# Reading the interface between a minibinder and a GYD domain-containing protein

The starting design is an 82-residue helical minibinder that lays its second, third and fourth helices across the strands of its target, a GYD domain-containing protein from Alphaproteobacteria. All structures and outcomes here come from computation, with no affinity measured.

Target sequence: MSQLVLYMVKYENDQKRAMVKNPDMRDRAAIHRKAIADFGGRPIAQFGSYGEYDMVYIYEMPDDAALVANLHLTDSFGLAKYSKAIPLMDMEDFVRSMALADETPTDYSPAGE

Starting design: GEEEVRRMAERLSKMSREELAAELAQALQELLDYHDENPEADEEDPEVKRLQDKMQIILNLLGVGEFAEPVLAVMEEYQRRR

Predicted complex (target, then binder):
Amino acid sequence: MSQLVLYMVKYENDQKRAMVKNPDMRDRAAIHRKAIADFGGRPIAQFGSYGEYDMVYIYEMPDDAALVANLHLTDSFGLAKYSKAIPLMDMEDFVRSMALADETPTDYSPAGE
Amino acid sequence: GEEEVRRMAERLSKMSREELAAELAQALQELLDYHDENPEADEEDPEVKRLQDKMQIILNLLGVGEFAEPVLAVMEEYQRRR
């Protein structure tokens, strides 16, 4: 099941410095689009941002494994100071998750009462 | 070109925040639909560039916090329909 993702990233200072110094690394959007395609995904949009985040991306991945593999890879580079990835759940999966919560035996309890 | 982007930026800069959120939602819906109808289209496609530039201008005007909400709403609706 494919997943649309909103991804926002603030780069580490040394990574930004490298982008400034290295012409091949300045177009992070192109590099990101290539990576998404390599994982079988579909790039949709990419934006430069002011302030809290440096870049904002909208893209689609073919499944959770591809989505998370890409994130693992970028995390392993030490590229991001912080990032947020917001994948969207299909409504069918949401409905199924409610049934699963009801059906799964567990002794986990709410903090109150 | 640059002149078209500048004119678009001037037009958008006069809109209220509510109007910008609506423009953003419409632009993203158009972009998703366009990619569905044109699977070979990439970042060099003129329509993709137009919509991308429009959304970039709106991001600059709204900031990330107000940009994300209309975007997520469109993304949710799009996934629901498939």
């Amino acid at each position: 099941m494919s997943q649309l993702v909103l991804y926002m990233v603030k780069y580490e200072n040394d990574q930004k410095r490298a982008m400034v110094k290295n012409p091949d690394m300045r177009d992070r959007a192109a590099i990101h689009r290539k990576a998404i395609a390599d994982f079988g995904g579909r790039p949709i949009a990419q934006f430069g941002s002011y302030g809290e985040y440096d870049m904002v991306y909208i893209y689609e991945m073919p499944d959770d494994a591809a989505l998370v593999a890409n994130l693992h890879l970028t995390d392993s580079f030490g590229l991001a100071k912080y990032s947020k990835a917001i994948p969207l759940m299909d409504m069918e999966d949401f409905v199924r998750s409610m049934a699963l919560a009801d059906e799964t035996p567990t002794d986990y309890s709410p903090a109150g009462e | 070109g640059e002149e078209e982007v500048r004119r678009m930026a001037e037009r958008l800069s006069k809109m209220s925040r509510e109007e910008l959120a609506a423009e953003l939602a419409q632009a993203l819906q158009e972009l998703l639909d366009y990619h569905d109808e044109n699977p070979e289209a990439d970042e060099e496609d003129p329509e993709v560039k137009r919509l991308q530039d429009k959304m970039q201008i709106i991001l600059n005007l709204l900031g990330v916090g107000e940009f994300a909400e209309p975007v997520l709403a469109v993304m949710e609706e799009y996934q629901r329909r498939r």

Helix 2 rests on target Ile44, helix 3 gathers around target Phe47, and helix 4 covers target Leu4, Leu6 and Leu88. Salt bridges border this hydrophobic surface. Below, residues belong to the binder unless marked as the target's. Each design is made from the running best and compared with it, and its mutations carry forward only if it ranks higher.

## Across the target's strands

Q: What do Leu32Ile and Met75Gly do together?

A: The design comes out behind in the prediction. In helix 4, Met75 lies against target Leu4, Val5, Leu6 and Leu88, a patch that glycine has no side chain to cover. In helix 2, Ile32 keeps target Leu4 but loses target Ile44. Either loss of packing could contribute.

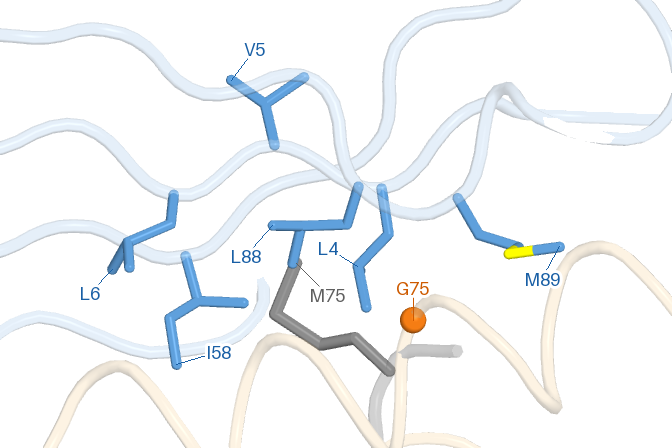
Met75Gly near target Leu4, Leu6 and Leu88, with the old side chain gray, the new residue orange and target residues blue. Only one of the repeated predictions is pictured each time, with dashes for its possible hydrogen bonds; the text counts only contacts that most of the models share.

Q: How does Leu28Tyr with Glu76Gln fare?

A: It ranks far lower, and no reliable pose emerges. Leu28 in helix 2 normally meets target Ile58, while Glu76 in helix 4 leans on target Leu88. Tyrosine may be too bulky here, but the mutations cannot be separated.

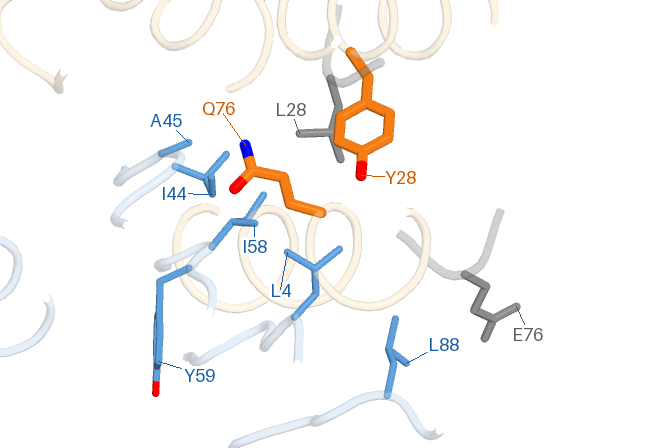
Leu28Tyr and Glu76Gln, laid onto the earlier pose near target Ile58 and Leu88.

Q: What follows from Phe67Leu alone?

A: Predicted affinity falls. Phe67 in helix 4 sits against target Phe47, whereas leucine contacts target Leu6 and Val56. These new hydrophobic contacts apparently cannot replace the meeting of aromatic rings.

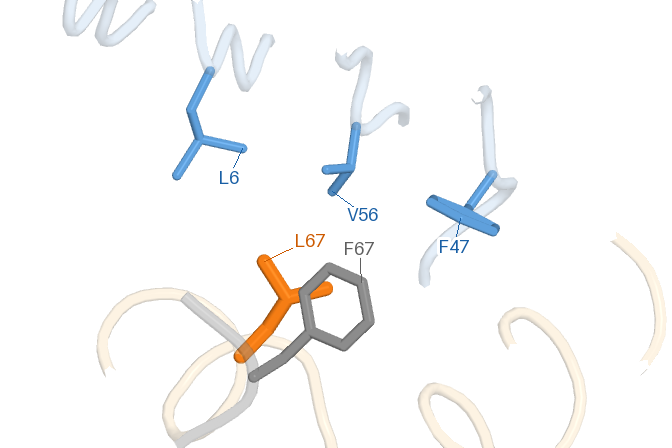
Phe67Leu beside target Leu6, Phe47 and Val56.

Q: What about Ala68Glu with Arg82Lys?

A: The ranking hardly moves. Ala68 in helix 4 only grazes target Leu6, while glutamate reaches target Met8 and forms a salt bridge with target Lys84. At the chain's end, lysine preserves arginine's hydrogen bond to target Ser2 and salt bridge to target Glu60. The added charge pair may only repay the cost of displacing water.

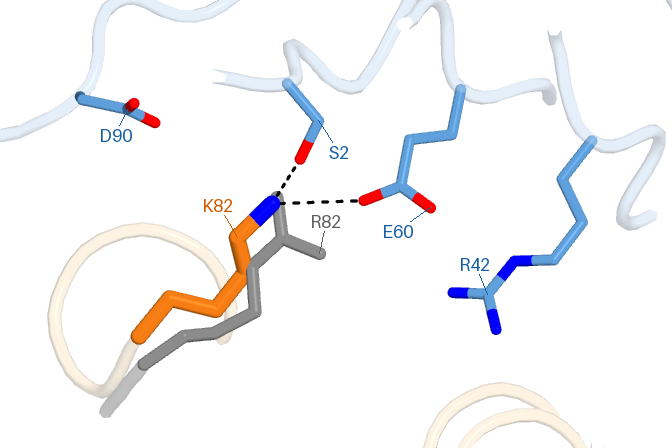
Arg82Lys near target Ser2, Arg42 and Glu60.

## Around target Ile44 and along helix 4

Q: How does His35Met change the prediction?

A: It is predicted to strengthen binding, and Met35 joins the running best. Histidine at this helix 2 position contacts target Ile44, while flexible, nonpolar methionine also lies along target Arg42, which plausibly improves the fit. Meanwhile Gln52 shifts from target Gln46 and Phe47 to target Ala45 and the backbone of target Ile44.

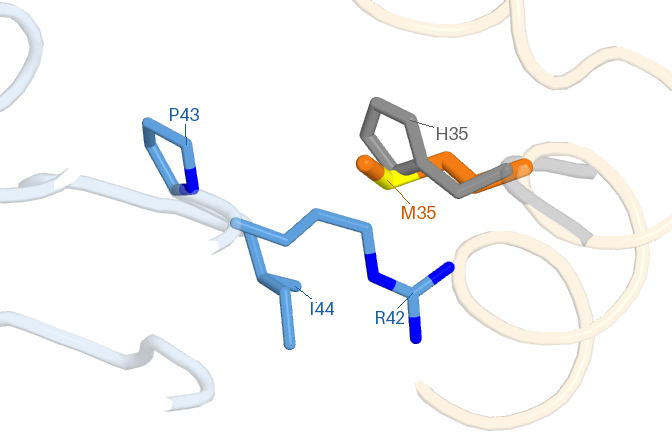
His35Met beside target Arg42, Pro43 and Ile44.

Q: Where do Gln52Leu and Glu76Ala leave the design?

A: It comes out far behind, with no dependable placement on the target. Leucine in helix 3 cannot supply Gln52's hydrogen bond to the backbone of target Ile44. Glu76 only brushes target Leu88 in the running best, so its contacts reveal little about its share of the result.

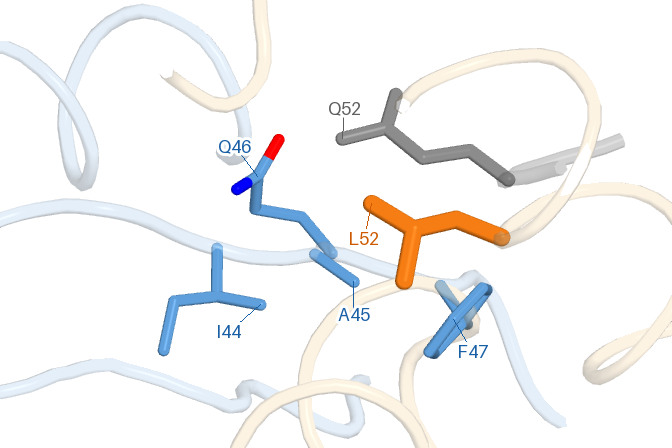
Gln52Leu, overlaid on the earlier pose near target Ile44, Ala45 and Phe47.

Q: What happens with Glu76Leu and Gln79Lys?

A: Predicted affinity drops sharply, and the pose becomes uncertain. Gln79 in helix 4 hydrogen-bonds to the backbone of target Leu4 and Leu88. Its amide can both donate and accept, whereas lysine only donates. That may matter, as may the replacement of Glu76.

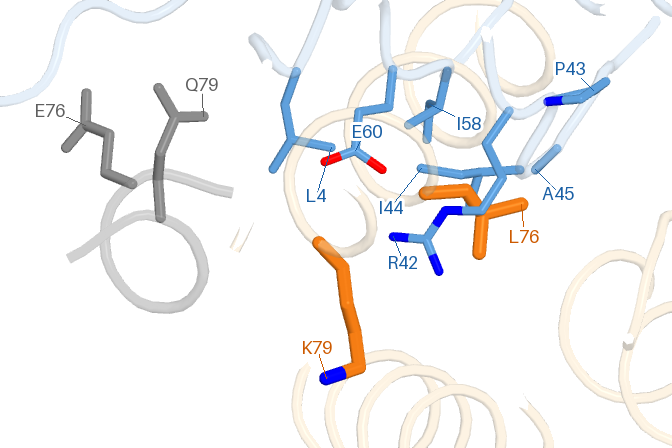
Gln79Lys and Glu76Leu on the earlier pose, with target Leu4, Ile44 and Ile58.

Q: How does Phe67Thr with Gln79Arg compare?

A: This design ranks much lower and lacks a trustworthy pose. Threonine is probably too small to cover target Phe47 and Val56 as Phe67 does, and the longer arginine may not reproduce Gln79's bonds to the target backbone.

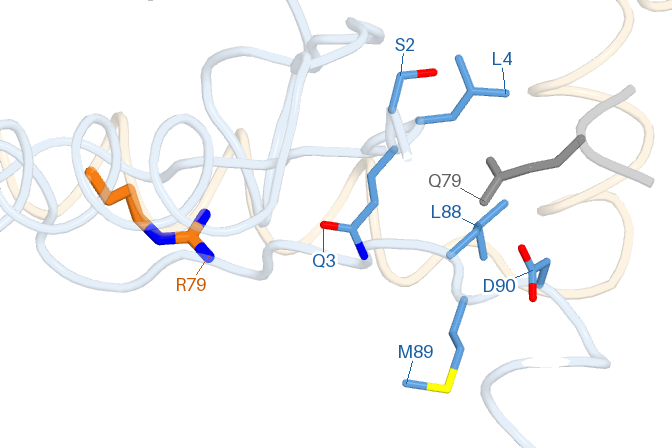
Gln79Arg, placed on the earlier pose near target Leu4, Leu88 and Asp90.

Q: What is the effect of Met35Arg with Gln52Glu?

A: Predicted affinity stays about level, so Met35 and Gln52 remain. Arg35 gives up packing against target Arg42 but keeps target Ile44 and hydrogen-bonds to its backbone. Position 52 trades its own bond to that backbone for one to target Gln46. These exchanges may roughly cancel.

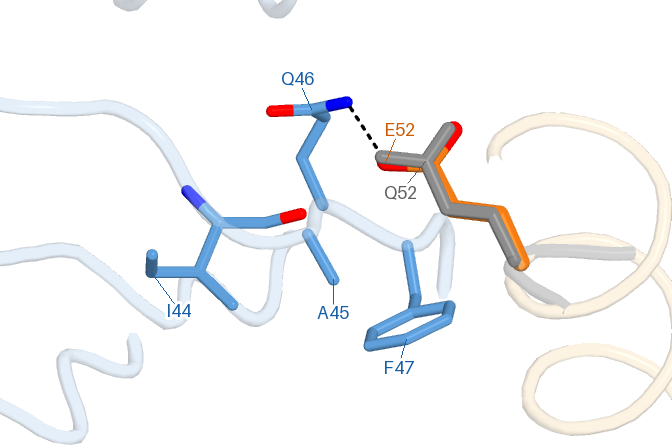
Gln52Glu beside target Ile44, Ala45 and Gln46.

## Target Phe47 and the leucine patch

Q: What comes of Gln56Leu with Met75Ile?

A: The pair is predicted to weaken binding. In helix 3, Leu56 still touches target Phe47 but loses glutamine's hydrogen bond to the backbone of target Gly48. The shorter, branched Ile75 retains target Leu4 and Leu6 while losing target Val5 and Leu88. Hydrophobic character alone seems insufficient.

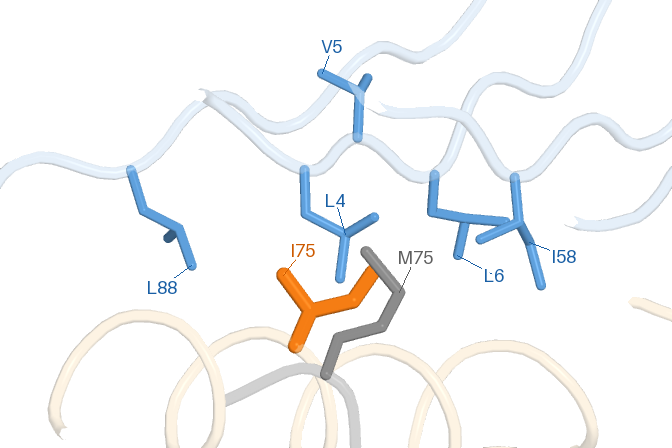
Met75Ile among target Leu4, Val5, Leu6 and Leu88.

Q: And Met55Ala with Arg82Tyr?

A: The design falls far behind in the prediction, which finds no convincing pose. Alanine removes most of the helix 3 side chain that meets target Phe47, and neutral tyrosine cannot keep Arg82's salt bridge to target Glu60. Either could be costly.

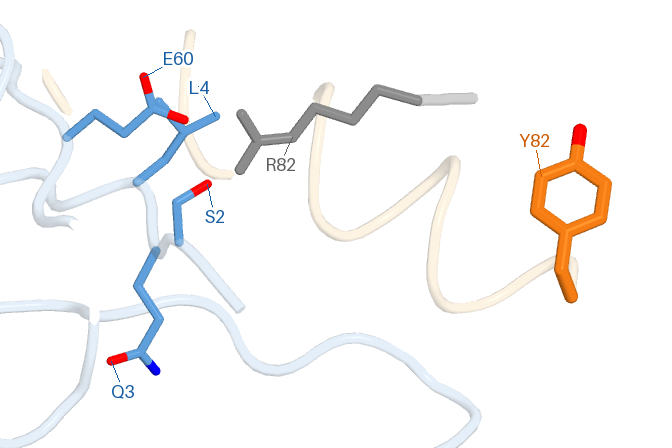
Arg82Tyr, overlaid on the earlier pose near target Ser2 and Glu60.

Q: What does Phe67Arg do by itself?

A: Predicted affinity falls steeply, leaving the pose unresolved. A charged side chain replaces the ring that contacts target Phe47 and Val56. Since leucine also ranks lower here, the position seems to favor an aromatic ring and to tolerate a positive charge poorly.

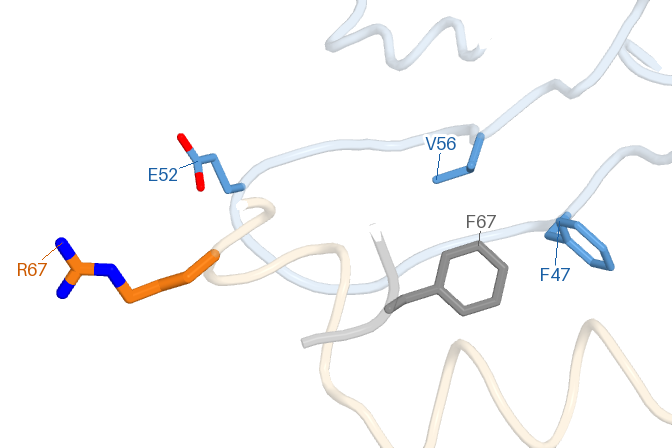
Phe67Arg on the earlier pose, near target Phe47, Glu52 and Val56.

Q: How do Pro70Ile and Val71Ala fare?

A: The design ranks higher, and both mutations enter the running best. Ala71 gives up valine's packing against target Leu6 and Ile58, and position 70 has no lasting target contact before or after, so local contacts do not explain the gain. Removing proline may let helix 4 settle differently. Elsewhere, the backbones of Met35, Asn38 and Pro39 gain hydrogen bonds to target Arg42, while Asp36 and Tyr78 lose their bonds to it.

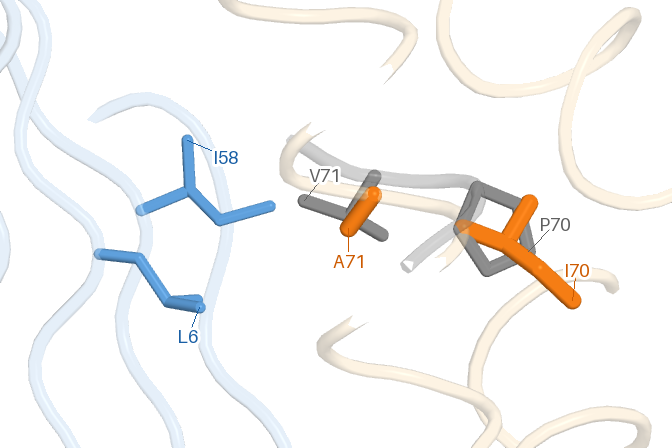
Val71Ala and Pro70Ile, with target Leu6 and Ile58.

## The polar rim and the neighboring core

Q: What changes with Asp36Tyr and Ala41Ile?

A: The prediction is essentially unchanged, and neither is kept. Asp36 in helix 2 now only skims target Arg42, whereas tyrosine rests against target Glu60 and hydrogen-bonds to it, with no evident net benefit. Loop position 41 bonds to target Arg42 through its backbone, which either residue can offer.

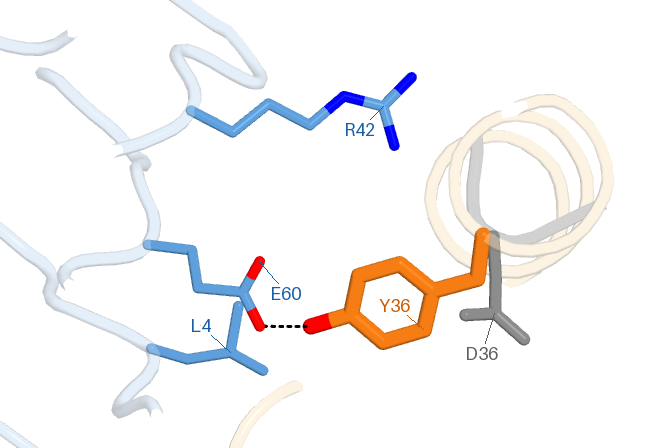
Asp36Tyr near target Leu4, Arg42 and Glu60.

Q: Where does Gln52Leu with Ala68Val rank?

A: It comes out ahead in the prediction and becomes the running best. Leu52 exchanges glutamine's hydrogen bonds for packing against target Phe47 while keeping target Ala45, both suitable neighbors for a nonpolar side chain. Val68 meets target Met8, as alanine already does. Neither mutation is isolated, and the contrast with the earlier Gln52Leu design suggests that the partner mutation or the altered helix 4 matters.

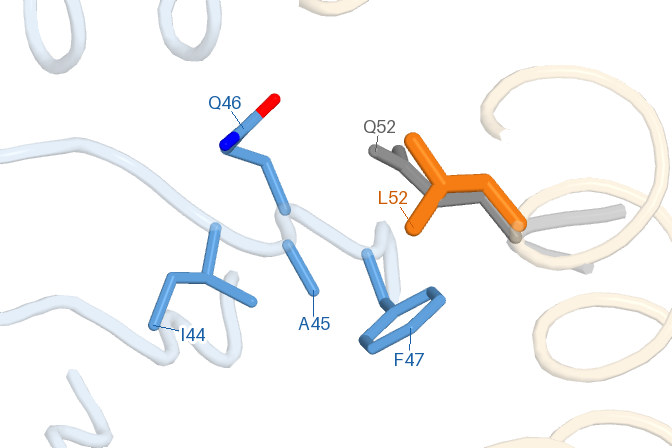
Gln52Leu beside target Ala45, Gln46 and Phe47.

Q: What results from Asp36Val with Gln56Tyr?

A: Binding is predicted to weaken greatly. Position 36 stays in glancing contact with target Arg42. Tyr56 keeps target Phe47 but loses the hydrogen bond to the backbone of target Gly48, as Leu56 does, and Val64 parts from target Tyr53. The missing bond and added bulk are plausible causes.

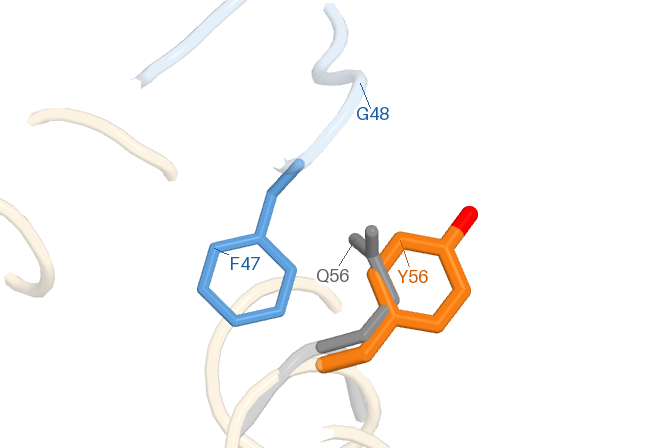
Gln56Tyr beside target Phe47 and Gly48.

Q: How does Met75Phe with Arg82Tyr turn out?

A: It ranks far below the running best. Phe75 keeps target Ile58 and Leu88 and picks up target Leu4, but loses target Val5 and Leu6, perhaps because a rigid ring adapts less readily than methionine. Tyr82 forfeits arginine's bonds to target Ser2 and Glu60 and finds no stable replacement.

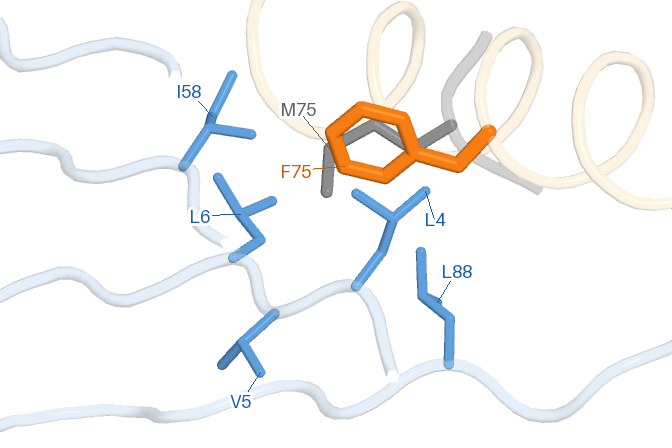
Met75Phe among target Leu4, Val5, Leu6, Ile58 and Leu88.

## The whole interface

The overall best design carries His35Met, Gln52Leu, Ala68Val, Pro70Ile and Val71Ala. It ranks far above the starting design, and its interface is predicted with confidence.

Final design: GEEEVRRMAERLSKMSREELAAELAQALQELLDYMDENPEADEEDPEVKRLLDKMQIILNLLGVGEFVEIALAVMEEYQRRR

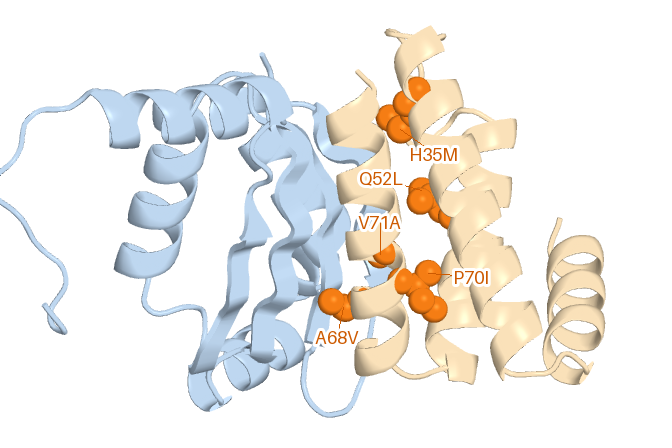
The final complex, with the target pale blue, the binder pale orange and side chains that differ from the start as orange spheres.

The predictions favor hydrophobic cover over the target's strands. The clearest evidence, from single mutations, supports aromatic Phe67 against target Phe47 and methionine over histidine at position 35, beside target Arg42 and Ile44. Paired mutations suggest nonpolar Leu52 and Met55 around target Phe47, compact Val68 at target Met8, flexible Met75 across the leucine patch, and Ile70 with Ala71 within helix 4.

Around that core, the favored design offers Gln56's amide to the backbone of target Gly48, Arg82's positive charge to target Glu60, and backbone groups to target Arg42. Lysine also appears acceptable at position 82.

The predictions argue against leucine or arginine at position 67. Less directly, they disfavor replacing Gln56 or Met75, shrinking Met55, placing tyrosine at 28 or 82, and adding positive charge at 79. They also favor keeping Glu76: every design that replaces it ranks far lower, although each carries a second mutation and its modest contact does not explain why.